# Side-chain swaps in a nanobody against a PemK/MazF toxin

The target is a type II toxin-antitoxin system PemK/MazF family toxin from Xanthomonadaceae: MSLTHHPKPGEIFYCKFPDEYMHGEMIKTRPVIVLSKQLTGRPRLVNIVPISMTPPDPVGPHHVLVGAAYMPKRLRDRAGDRWVKCDMIYTMSLDRLELVTGHRDARGKRTYDKGALPPALLREIRVAIASCLGIHGKLFVKDQELPLPKPVVGLVAPLEPVAAAG

The starting binder is a nanobody (VHH) of 116 residues: QVQLQESGGGLVQAGGSLRLSCVASGRKLELSQVVWFRQAPGKERKFVAAIKITTSAVAESVKGRFTISRDNAKNTVHLQMNSLKPEDTAVYYCHSHGAELAGGYWGKGTQVTVSS

Backbone model:
């Protein structure tokens, strides 16, 4: 079932990857994690990374293990671990995203499971993605926006960034 | 500053056991993904085992022989290696993701040598 609104970062959907195979690219329908909010100027596009029940070969430091409990219910019972492939970053049309089909309710109506990662795990995934992009060293994981001065009055002190390490 | 230190390596005969430890200072490992990798001479670094909160995974080649566990009171992750084989000979490294550090944290490694 196609989405009627832009998904939130950390939410999990099926993604219909293109049918044409290019060596090493994702194919078929796979679970993915939404990384981005609605993109300015491109409201029908989203950045995603895939989830695999098979360990990457080889597993690297940028692959993130996630607990099955965060998956949509239909995906919790499948064999294998859940690995986020942070090195496989895609920009996809929202038309390729589908809700994971759930069980029918007592009235026979199809339900849809929603999976979502907690913010801390999404942060870990974003940091691992940065490593894949050749970014090394300290990152600001959550920018504190400095309040803009009002045109009229005194200064607003800059907010201190979140403390490093820990 | 964050540091990881491996220990527990050594020389052991085939069929024997070793217990590796990865101790962290400067951050808690309790909620962190910790992964053991190993690297034999002239070969690529390979995944061995991972632990994160209540989830753990091991490489197929060590399944049933190696177990990963965590002692939060000592801020330590252990790799119990049983039924060791000569092909397990390698330098073993622990890695932990950083909350703010791309690339994460690596230990310096500990040598495991399994004689036939």

Numbering runs sequentially along each chain, without an antibody scheme. All structures and changes in binding are computed predictions; none is measured.

The site has three main parts. The target's Val59 to Gly67 loop, with nearby Trp83, meets the binder's framework aromatics and takes backbone hydrogen bonds from binder Gln33, Lys52 and His97. A target helix, including Ala120 to Ser131, presents charged Arg123 and Glu124 among hydrophobic residues. The target's Ile135 to Phe140 loop pairs with the backbone of CDR3.

Each candidate is compared with the parent sequence, the best design so far.

## 1. A50M

With A50M in CDR2, the modelled interface deteriorates sharply. Binder Ala50 only grazes target Leu65 and Trp83, which might suggest room for a larger hydrophobic group. The methionine variant has no reliable pose, however, so the gap is probably too tight for it.

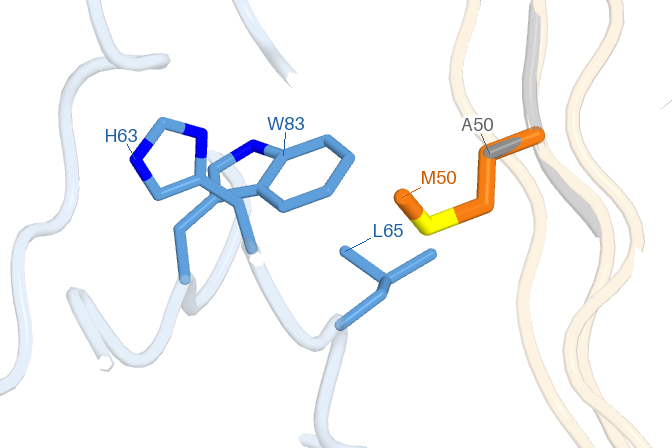
A50M laid onto the parent's pose, with the old side chain gray, the new one orange, and target His63, Leu65 and Trp83 blue. In every panel, a dashed line is a polar contact in that particular model; the text counts only contacts that most of the models share.

## 2. A57D+Y105N

A57D+Y105N is predicted to be strongly deleterious. In the parent, CDR2 Ala57 lightly touches target Asp81 and Trp83, while CDR3 Tyr105 makes no lasting target contact. The variant cannot be placed with confidence. Repulsion from Asp81 is plausible, but losing the tyrosine could also unsettle CDR3.

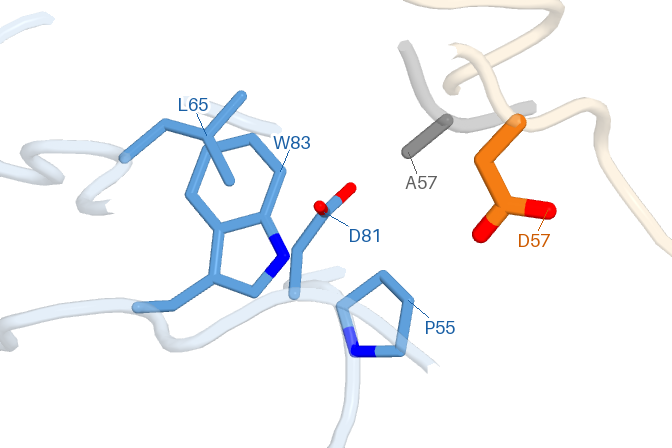
A57D beside target Leu65, Asp81 and Trp83.

## 3. E100Y+A102M

The modelled interface deteriorates with the CDR3 pair E100Y+A102M. Binder Glu100 forms a salt bridge with target Arg123 and a backbone hydrogen bond with Leu139. Binder Ala102 nestles against Ile135, His136 and Leu139, bonding to the Gly137 backbone. Bulkier residues may obstruct this close pairing, though no dependable pose shows how.

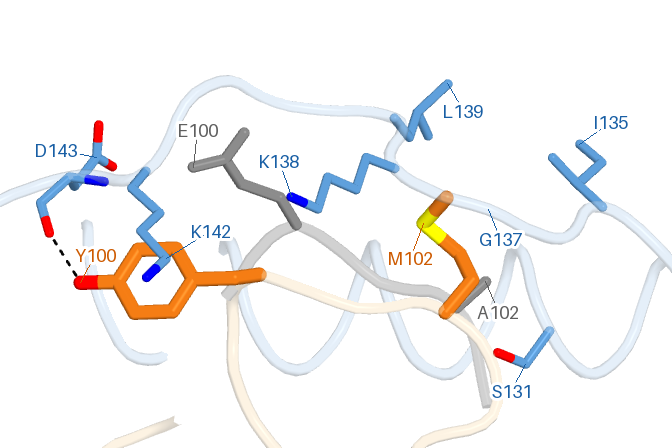
E100Y+A102M near target Ile135, Gly137, Lys138 and Leu139.

## 4. E100D

E100D is predicted to be neutral. The shorter acid loses the salt bridge to target Arg123 but keeps the backbone bond to Leu139. The salt bridge thus appears to contribute little, as is common when water competes for both charges. The starting design remains the parent.

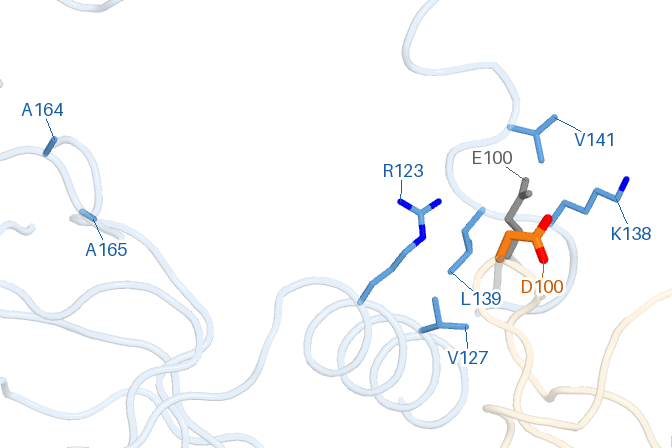
E100D with target Arg123, Lys138 and Leu139.

## 5. K52H+H97R

With K52H+H97R, the modelled interface improves. In CDR2, His52 keeps lysine's hydrogen bond to the target Leu65 backbone, gives up the Glu124 salt bridge, and rests against Leu121. In CDR3, Arg97 keeps histidine's bond to the target Pro61 backbone and shifts from Val64 and Glu124 to Val127 and Ala128.

Binder Thr55 and Ala57 also gain packing on target Gly67 and Leu65, respectively. Better hydrophobic contact with the helix may explain the gain, but neither swap can be credited alone. Both enter the parent sequence.

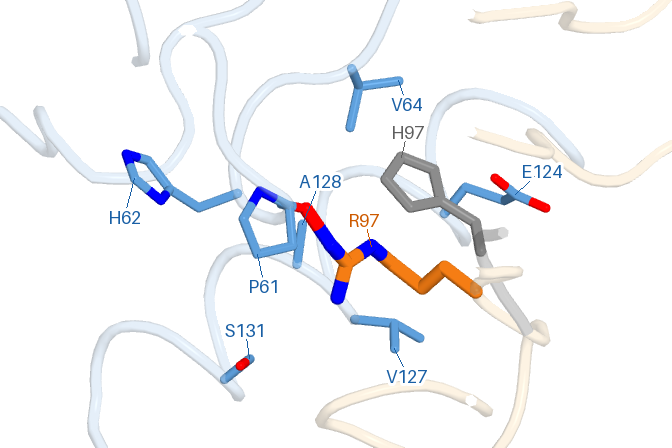
H97R among target Pro61, Glu124, Val127 and Ala128.

## 6. E100L

E100L leaves the modelled interface about as good as before. Binder Glu100, which lacks its salt bridge in this parent, bonds to target Leu139 through its backbone. Leucine does the same and adds packing on Phe140, while binder Ala99 loses its packing on Arg123. The main chain seems to matter most here, and the swap is not kept.

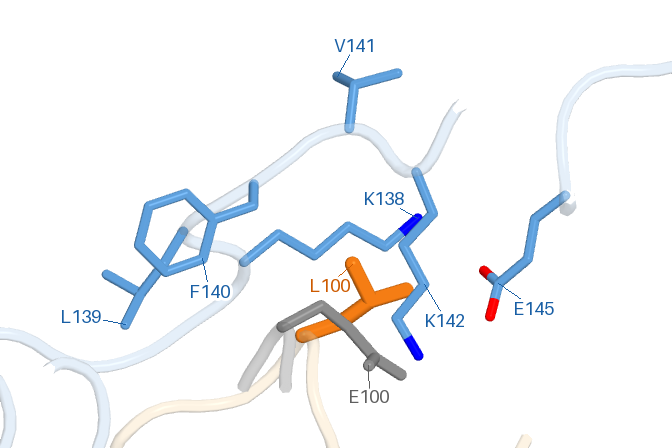
E100L alongside target Lys138, Leu139 and Phe140.

## 7. Q33N+G98D

Q33N+G98D is predicted to be deleterious. CDR1 Gln33 bonds to the backbones of target His63 and Leu65. The shorter asparagine still bonds to Leu65 and Glu124 but misses His63. CDR3 Gly98 skims target Val127, and aspartate there also approaches the acidic Glu124. Meanwhile, binder Arg97 leaves the helix for more contact around target Pro61. Lost reach, charge repulsion or both could be responsible.

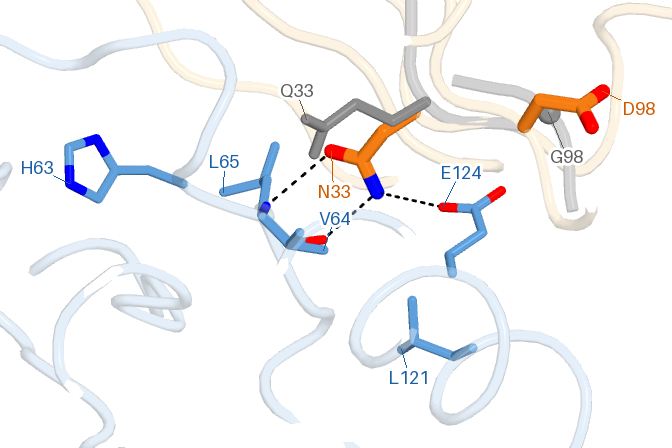
Q33N+G98D with target His63, Leu65 and Glu124.

## 8. T55G

The modelled interface deteriorates greatly with T55G. CDR2 Thr55 lies against target Leu65, Val66 and Gly67, whereas glycine scarcely reaches Leu65. Binder His52 also loses its bond to the Leu65 backbone, and new contacts from binder Thr54 and Arg97 do not compensate. Threonine probably both covers the target loop and steadies CDR2, which glycine would make more flexible.

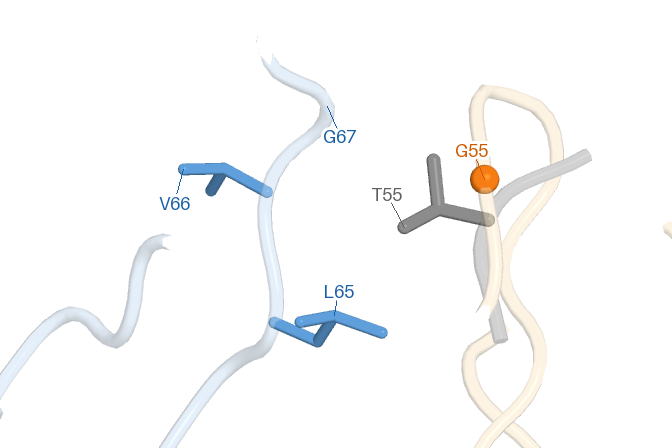
T55G next to target Leu65, Val66 and Gly67.

## 9. I53F+A102S

The prediction for I53F+A102S is neutral. In CDR2, phenylalanine keeps isoleucine's contact with target Leu121 and adds Ala120. In CDR3, serine loses alanine's packing, here on target Ala130 and Ser131, and its backbone bond to Gly137. The bond from binder Glu100 to Leu139 goes too. A gain may cancel a loss, or both effects may be small. Neither swap is retained.

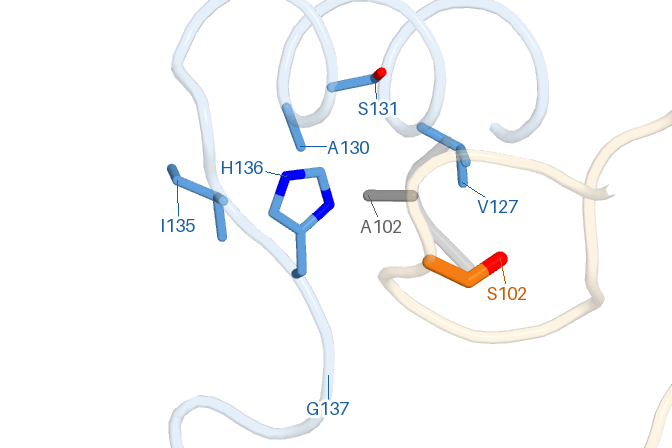
A102S near target Ala130, Ser131, His136 and Gly137.

## 10. Q33T+A99Y

Under Q33T+A99Y, the modelled interface deteriorates severely. Threonine is probably too short to reproduce binder Gln33's bonds to target His63 and Leu65. Binder Ala99 lies close against target Arg123 and bonds to it through its backbone, so tyrosine might crowd that spot. With no trustworthy pose, both explanations remain conjecture.

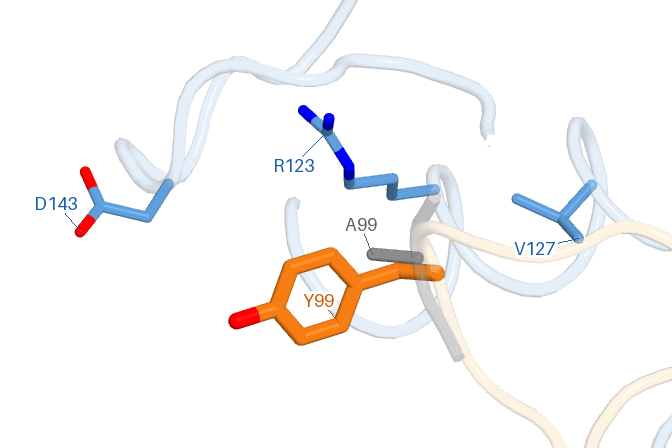
A99Y with target Arg123, Val127 and Asp143.

## 11. R97Y+G103E

The CDR3 pair R97Y+G103E is predicted to be neutral. Tyr97 preserves arginine's bond to the target Pro61 backbone and its helix contacts, adding packing on Pro61 and Ser131. Gly103 only brushes target Ser131, while Glu103 bonds to the Gly137 backbone. The added contacts do not explain the lack of gain, and the parent stays unchanged.

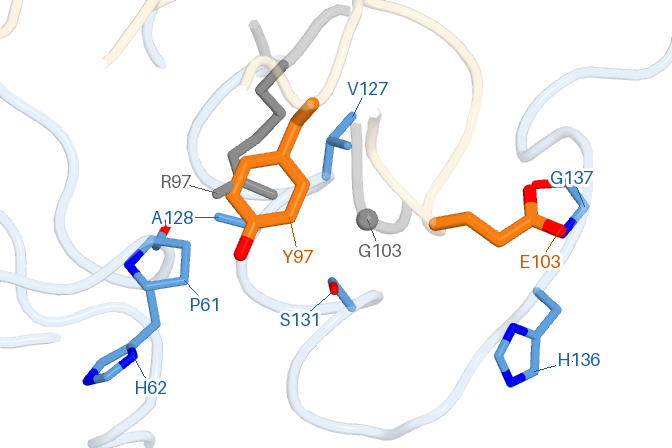
R97Y+G103E among target Pro61, Val127, Ala128, Ser131 and Gly137.

## 12. G103E

On its own, G103E is predicted to be beneficial. The glutamate again bonds to the target Gly137 backbone, plausibly securing CDR3 to that loop, and binder Ala102 trades packing on Ala130 for His136. Comparison with candidate 11 suggests that R97Y offsets this benefit despite its extra contacts. G103E joins the parent sequence.

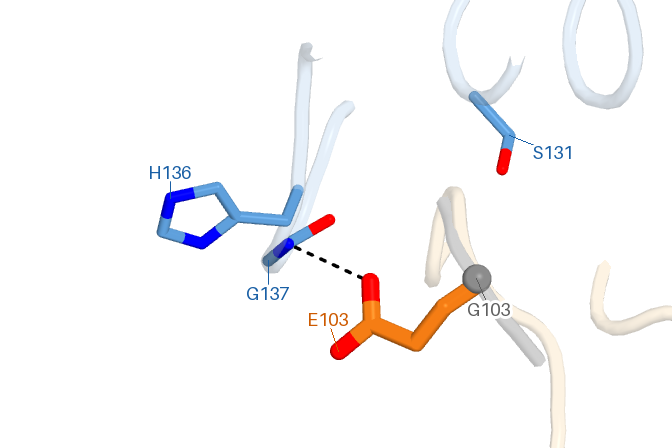
G103E beside target Ser131, His136 and Gly137.

## 13. A99I+A102Q

A99I+A102Q makes the modelled interface deteriorate steeply. Binder position 99 has only glancing contacts before and after. Ala102 fits against target Ser131, His136 and Leu139 and bonds to Gly137, whereas Gln102 has just a backbone bond to Ser131. Binder Glu100 and Glu103 both lose their bonds to the target loop, suggesting that added bulk at one or both positions pries CDR3 away.

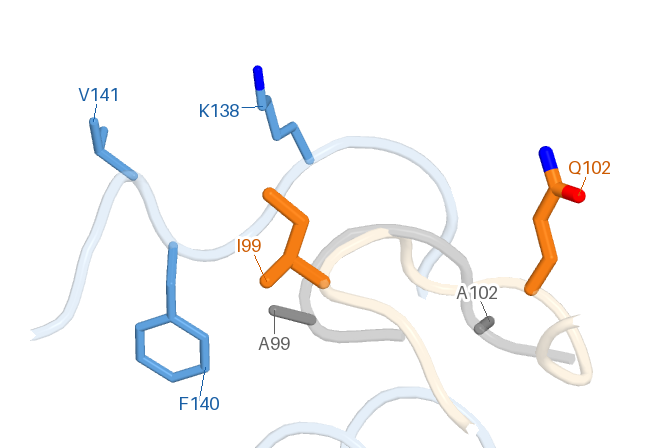
A99I+A102Q, with the old binder laid onto the new pose, near target Lys138, Phe140 and Val141.

## 14. T55A+A102Q

T55A+A102Q is predicted to be deleterious. Binder Ala55 retains threonine's contact with target Leu65 but not Val66 or Gly67. Gln102 touches only target Ser131, and binder Glu100 again loses its bond to Leu139. These losses echo candidates 8 and 13, so both swaps may contribute.

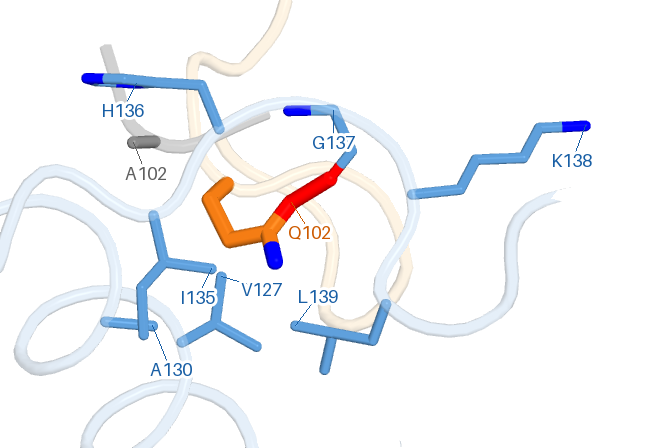
A102Q with target Ile135, His136, Gly137 and Leu139.

## 15. I53Y

The modelled interface improves with I53Y in CDR2. Isoleucine rests on target Leu121, while tyrosine makes only light contact with Tyr70, Ala120 and Glu124, which hardly explains the gain. The effect may be indirect: binder Gly98 gains a backbone hydrogen bond to target Glu124, and binder Ala99 now lies against that residue. The swap is kept.

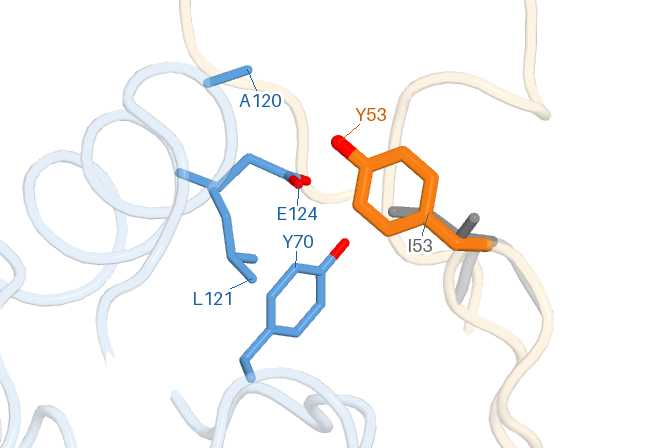
I53Y near target Tyr70, Ala120, Leu121 and Glu124.

## The final design and the target's preferences

The best design, K52H+I53Y+H97R+G103E, has a confidently modelled interface and is predicted to be far better than the start.

Its sequence is: QVQLQESGGGLVQAGGSLRLSCVASGRKLELSQVVWFRQAPGKERKFVAAIHYTTSAVAESVKGRFTISRDNAKNTVHLQMNSLKPEDTAVYYCHSRGAELAEGYWGKGTQVTVSS

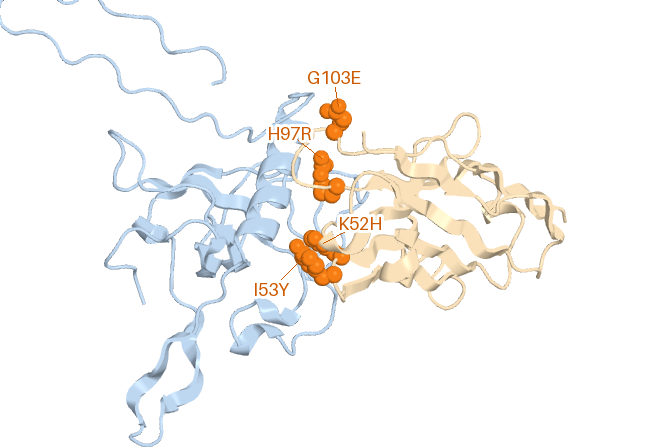
The final complex, with the target pale blue, the binder pale orange, and the side chains changed from the start as orange spheres.

The predictions favor hydrogen bonds to the backbone of both target loops. Binder Gln33, His52 and Arg97 serve the stretch from Pro61 to Leu65, while Glu103 and the main chain of residues 100 and 102 hold Gly137 and Leu139. Framework Phe37, Phe47 and Trp106 supply aromatic packing around target Val59, Pro61 and Trp83, though no candidate tests them.

In the binder, single swaps support threonine over glycine at 55, glutamate at 103 and tyrosine at 53. His52 and Arg97, which also touch the helix, are favored as a pair. Position 100 accepts glutamate, aspartate or leucine, so its salt bridge looks dispensable.

The predictions disfavor methionine at binder position 50 and removing the side chain at 55. Paired swaps also argue, less certainly, against acids at 57 and 98, shortening Gln33, and bulky replacements for Ala99 and Ala102.